# Fitting a helical minibinder to a phage tail assembly protein

The site on this phage tail assembly protein posed a problem of mixed chemistry. Its helices presented tyrosines and aliphatic side chains among charged groups, most of them acidic, so a binder had to cover nonpolar surface while accommodating polar neighbours that are costly to strip of water. All structures here were computed, and every statement about binding rests on calculation rather than experiment.

Target sequence: MDKALTIKGTLAVGVEYNGEFHRDFELRLSTVGDEIDASEMGIPDSGYYVGLMALCLESLGTIPKEAITYDLLRTMTSPDYSLLVQARDTLKKKMQPGKSDSGNTDLPASGSASTDTATQTSGS

Starting binder, 66 residues: NSIFYMPKAGRRIMERIFRELLGILRPLLARLKNSSDGRERADLLAQLATVVDMMDVVNLILQNAQ

The binder laid two helices across the site. From the first, F18, L22 and L25 covered the region around target Y48 and Y49, L29 rested on target E35 and I36, and R26 and K33 paired with target D45 and E40, respectively. From the second, M55, D56 and N59 gathered around target Y49, while D53, D56, L60 and Q63 met the target stretch from Y81 to K92. Each variant was compared with the parent sequence, meaning the best design up to that point.

## 1. I to S at position 3

The computed result for I to S at position 3 was much tighter binding. This binder residue sat in the N-terminal loop, and neither isoleucine nor serine kept a steady contact with the target. A small polar side chain may have suited the loop better, but the contacts did not explain the gain. S3 entered the parent sequence.

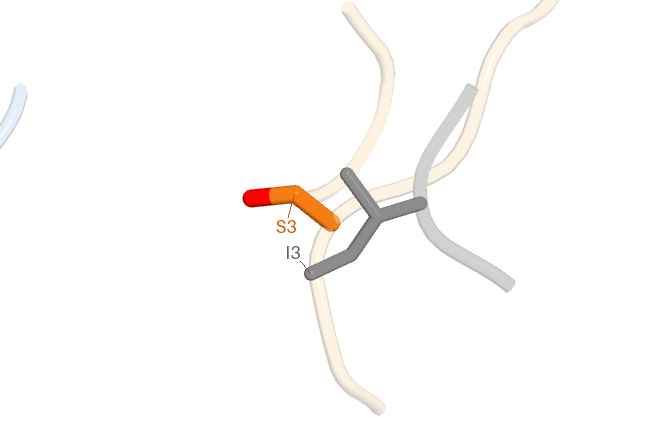
I to S at binder position 3, with the old side chain gray and the new one orange; target residues, blue in close-ups, were too distant to be drawn here. These views use one predicted model apiece and draw its polar contacts as dashes; the text goes by what most predictions agree on, which may be fewer bonds.

## 2. S to W at position 2

Swapping S to W at position 2 gave a binder predicted to be weaker. Neither residue at this loop position engaged the target steadily, yet far along the chain, binder Q63 lost its packing and backbone hydrogen bond with target S82. The bulky indole may have shifted the pose indirectly. The parent sequence kept S2.

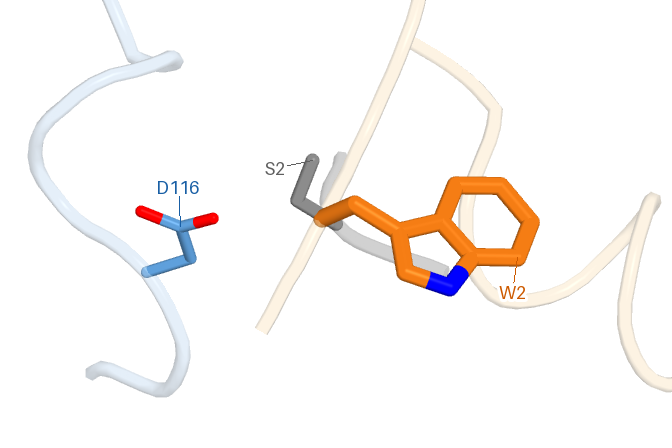
S to W at binder position 2, with the old binder laid onto the new pose and target D116 drawn.

## 3. L to F at position 45

L to F at position 45 was expected to weaken the complex. Leucine, in the second helix, packed against target V32, and phenylalanine did the same, but nearby binder L48 lost its own contact with that valine. The larger, flatter ring plausibly took up room at its neighbour's expense. L45 stayed.

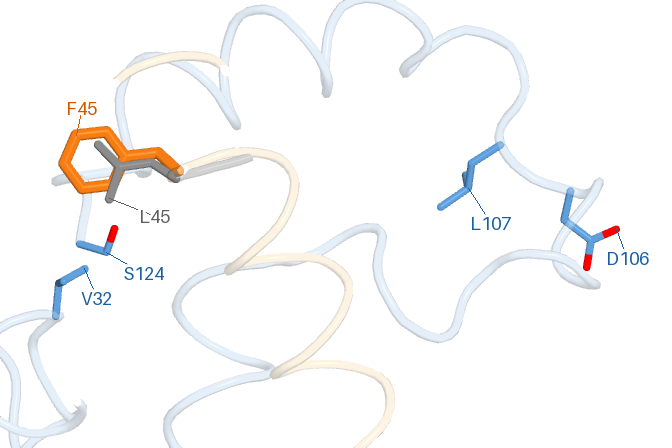
L to F at binder position 45, with target V32, D106, L107 and S124.

## 4. N to F at position 59

Predicted affinity after N to F at position 59 turned out far lower. The asparagine, in the second helix, had rested against target Y49; with phenylalanine, the binder could not be placed reliably on the target. A large, wholly nonpolar ring may have fitted poorly there, though there were no trustworthy new contacts to inspect. The substitution was dropped.

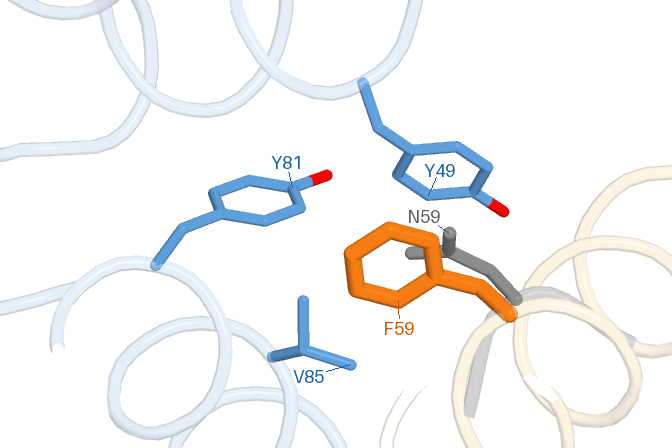
N to F at binder position 59, with the variant laid onto the earlier design's pose beside target Y49, Y81 and V85.

## 5. F to I at position 18

When the binder carried F to I at position 18, its modelled affinity fell steeply. Phenylalanine had reached from the first helix to target Y49, and the isoleucine variant had no well-defined binding arrangement. A shorter, branched side chain probably could not replace the broad aromatic surface against that tyrosine. F18 was retained.

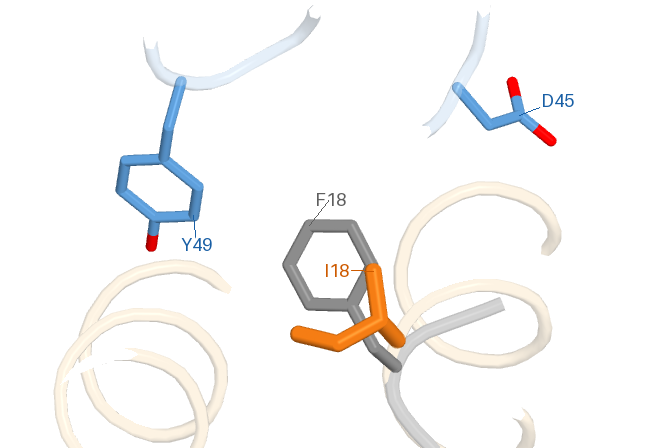
F to I at binder position 18, with the variant superimposed on the earlier design's pose near target D45 and Y49.

## 6. N to H at position 59

For N to H at position 59, the calculation gave much tighter binding. Where asparagine had touched only target Y49, histidine kept that contact, extended the packing to target Y81 and V85, and hydrogen-bonded to Y81. Imidazole offers a compact ring with polar nitrogens on its edge, a combination that phenylalanine lacks and that apparently suited this tyrosine-lined spot. H59 joined S3 in the parent sequence.

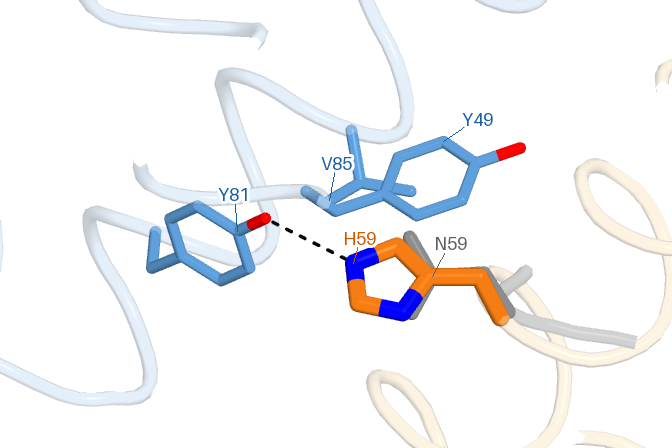
N to H at binder position 59, with target Y49, Y81 and V85.

## 7. R to P at position 26

With R to P at position 26, the binder ended up far weaker in the prediction. Arginine had formed a salt bridge with target D45 and a hydrogen bond to the backbone of target S39, whereas the variant found no dependable pose. Proline has neither a charge nor a backbone amide hydrogen, so it probably disturbed the first helix as well as removing those interactions. The parent sequence kept R26.

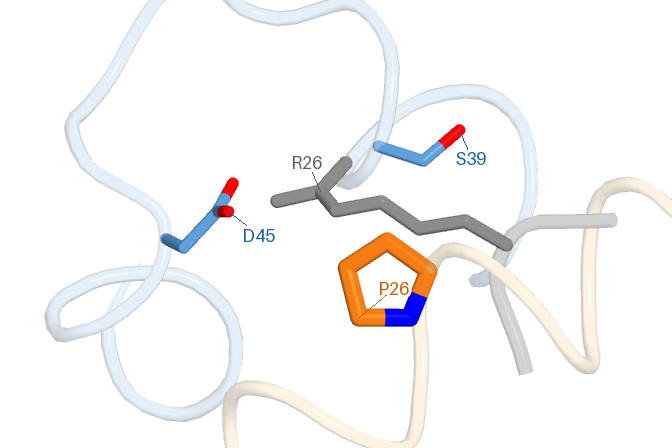
R to P at binder position 26, with target S39 and D45.

## 8. L to Y at position 32

L to Y at position 32 was expected to strengthen the complex. The leucine, in the binder's first helix, had only grazed target V32, while tyrosine packed against it. The longer aromatic side chain seemed to close a gap over this nonpolar patch. Y32 was carried forward with S3 and H59.

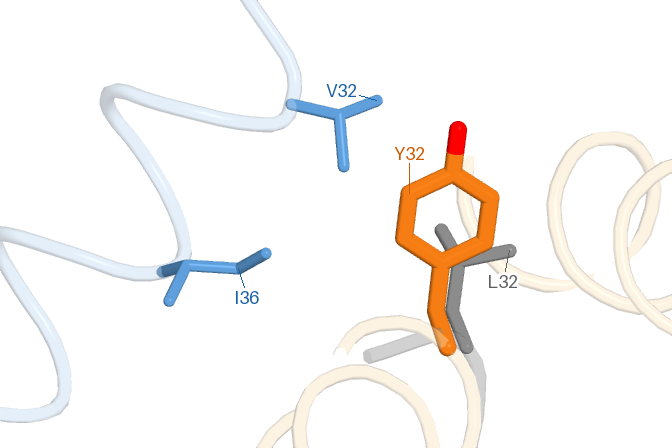
L to Y at binder position 32, with target V32 and I36.

## 9. Q to Y at position 63

Computed affinity following Q to Y at position 63 was essentially unchanged. Near the end of the second helix, glutamine had lain against target Y81 and V85 and made a backbone hydrogen bond with target S82. Tyrosine preserved that bond and the Y81 contact but gave up V85, so its ring brought no evident net benefit. Q63 remained.

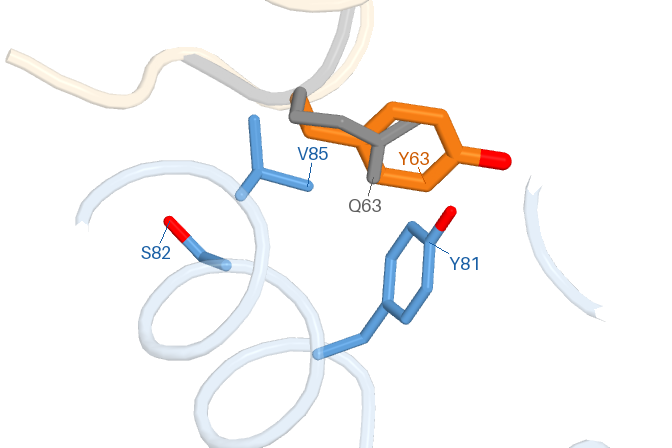
Q to Y at binder position 63, with target Y81, S82 and V85.

## 10. R to K at position 26

When the binder carried R to K at position 26, its predicted affinity held about steady. Lysine maintained the salt bridge to target D45 but lacked the hydrogen bond to the target S39 backbone. Taken with the proline result, this suggested that a positive charge on an intact helix mattered more than that bond. The parent sequence retained arginine.

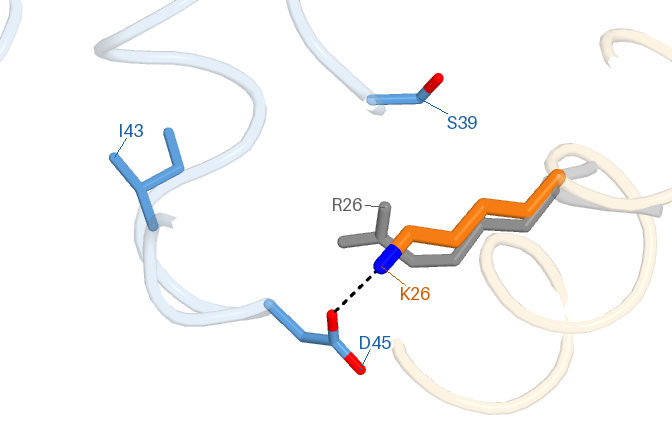
R to K at binder position 26, with target S39, I43 and D45.

## 11. L to I at position 48

The calculation for L to I at position 48 showed practically unaltered binding. In the current parent sequence, this second-helix leucine only brushed target V32, and isoleucine made a similarly faint contact with target E35. With so little surface engaged, moving the side chain's branch point apparently mattered little. L48 was kept.

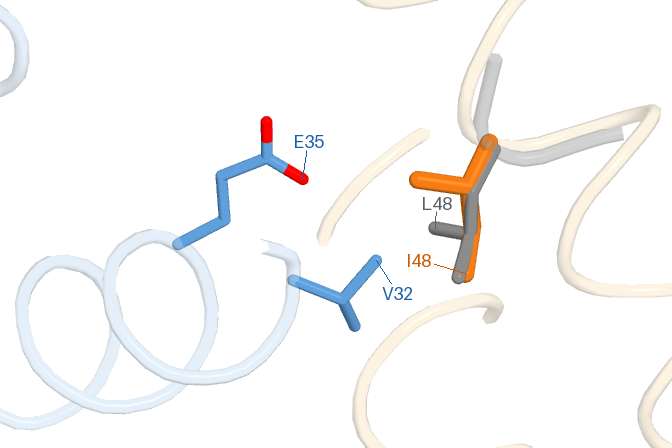
L to I at binder position 48, with target V32 and E35.

## 12. D to V at position 56

Exchanging D to V at position 56 left a far weaker binder in the model. From the second helix, aspartate had formed salt bridges with target R88 and K92 and hydrogen bonds with target Y49, including a backbone interaction. The valine variant could not be positioned with confidence. Removing the carboxylate probably deprived this polar cluster of its partner, and valine's modest helix propensity may have added to the cost. D56 stayed.

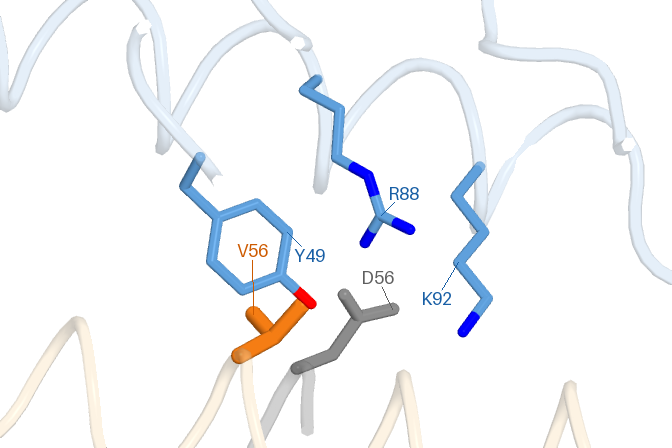
D to V at binder position 56, with target Y49, R88 and K92.

## 13. H to T at position 59

H to T at position 59 was expected to weaken the complex greatly. Threonine still touched target Y49 and V85, but histidine's packing and hydrogen bond with target Y81 both disappeared. Although threonine can form hydrogen bonds, it was presumably too short to reach that tyrosine. The parent sequence kept H59.

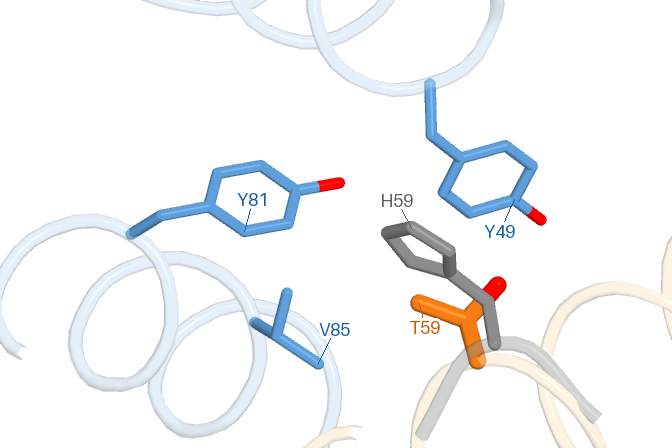
H to T at binder position 59, with target Y49, Y81 and V85.

## 14. L to W at position 60

Modelled affinity after L to W at position 60 came out about the same. Leucine, in the second helix, had skimmed target V85 and D89, whereas tryptophan settled against V85. The fuller contact may have added little because binder H59 and Q63 already covered that valine. The substitution was not carried forward.

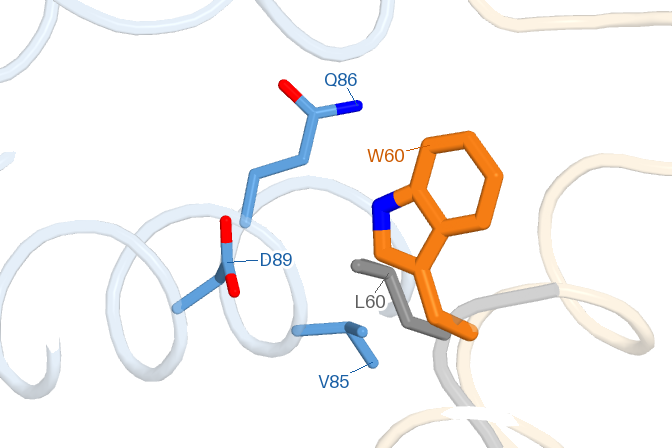
L to W at binder position 60, with target V85, Q86 and D89.

## 15. L to K at position 29

Once the binder carried L to K at position 29, its predicted affinity dropped sharply. Leucine had packed from the first helix against target E35 and I36. Lysine kept I36 but left E35, gaining a hydrogen bond to target S39 along with packing and a salt bridge at target E40.

The surroundings rearranged too. Binder Y32 moved from target V32 to I36, binder K33 shifted its packing from target I36 to E40, binder V52 met target E35, and binder R26 lost its bond to the target S39 backbone. The new polar contacts apparently could not repay the disturbed packing and the likely cost of partly burying a charge. L29 was retained.

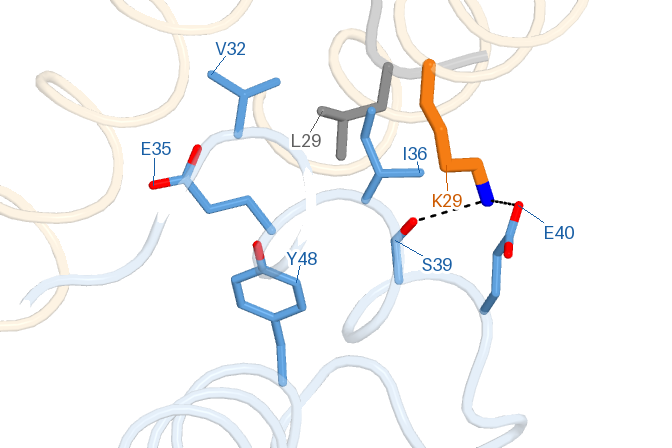
L to K at binder position 29, with target V32, E35, I36, S39, E40 and Y48.

## 16. N to S at position 1

Computed binding for N to S at position 1 was much as before. Neither residue, at the tip of the binder's N-terminal loop, made lasting contact with the target, consistent with a neutral exchange of small polar side chains. N1 remained.

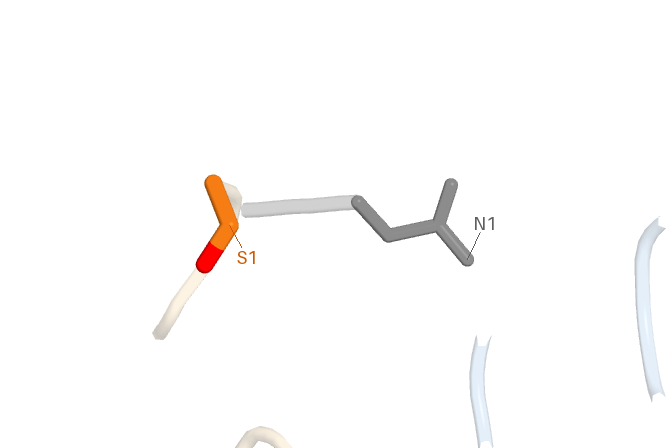
N to S at binder position 1, with the old binder laid onto the new pose and no target residue near enough to draw.

## 17. H to W at position 59

Swapping H to W at position 59 produced a binder predicted to be far weaker. Tryptophan kept target Y49 and V85 and reached target M53, but lost the packing and hydrogen bond with target Y81. The indole was probably too large to adopt histidine's geometry. As with threonine, a large predicted loss accompanied the departure from Y81, and H59 stayed.

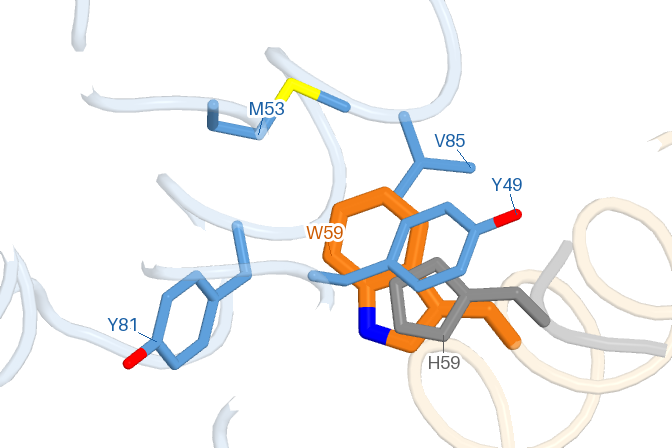
H to W at binder position 59, with target Y49, M53, Y81 and V85.

## The best design and what the target favored

The best design was variant 8, which combined I to S at position 3, L to Y at position 32 and N to H at position 59. It had a confidently modelled interface and was predicted to bind far more tightly than the start.

Final sequence: NSSFYMPKAGRRIMERIFRELLGILRPLLARYKNSSDGRERADLLAQLATVVDMMDVVHLILQNAQ

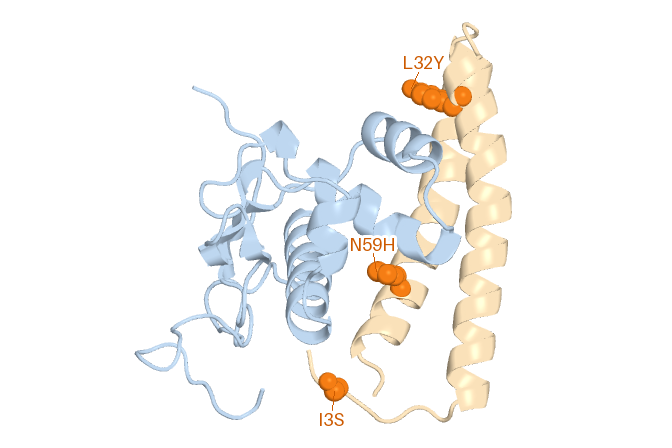
The whole final complex, with the target pale blue, the binder pale orange and the side chains that differ from the start as orange spheres.

Around target Y49, the predictions favored specific binder chemistry: an aromatic ring at position 18, a carboxylate at 56 that also paired with target R88 and K92, and histidine at 59, the only residue tried there that was seen to pack against and hydrogen-bond to target Y81. Binder L22, L25 and M55 covered neighbouring target Y48, and binder K33 and D53 supplied further salt bridges, though none of these was varied.

Elsewhere on the binder, the predictions favored arginine or lysine at 26 opposite target D45, nonpolar leucine at 29 against target I36, and tyrosine at 32 with leucine at 45 over target V32. Serine was preferred at loop positions 2 and 3, for reasons the contacts left unclear, while positions 1, 48, 60 and 63 tolerated the substitutions tried without benefit. The predictions argued against proline at 26, lysine at 29, extra bulk at 45, loss of the ring at 18 or the charge at 56, and larger rings or shorter side chains at 59.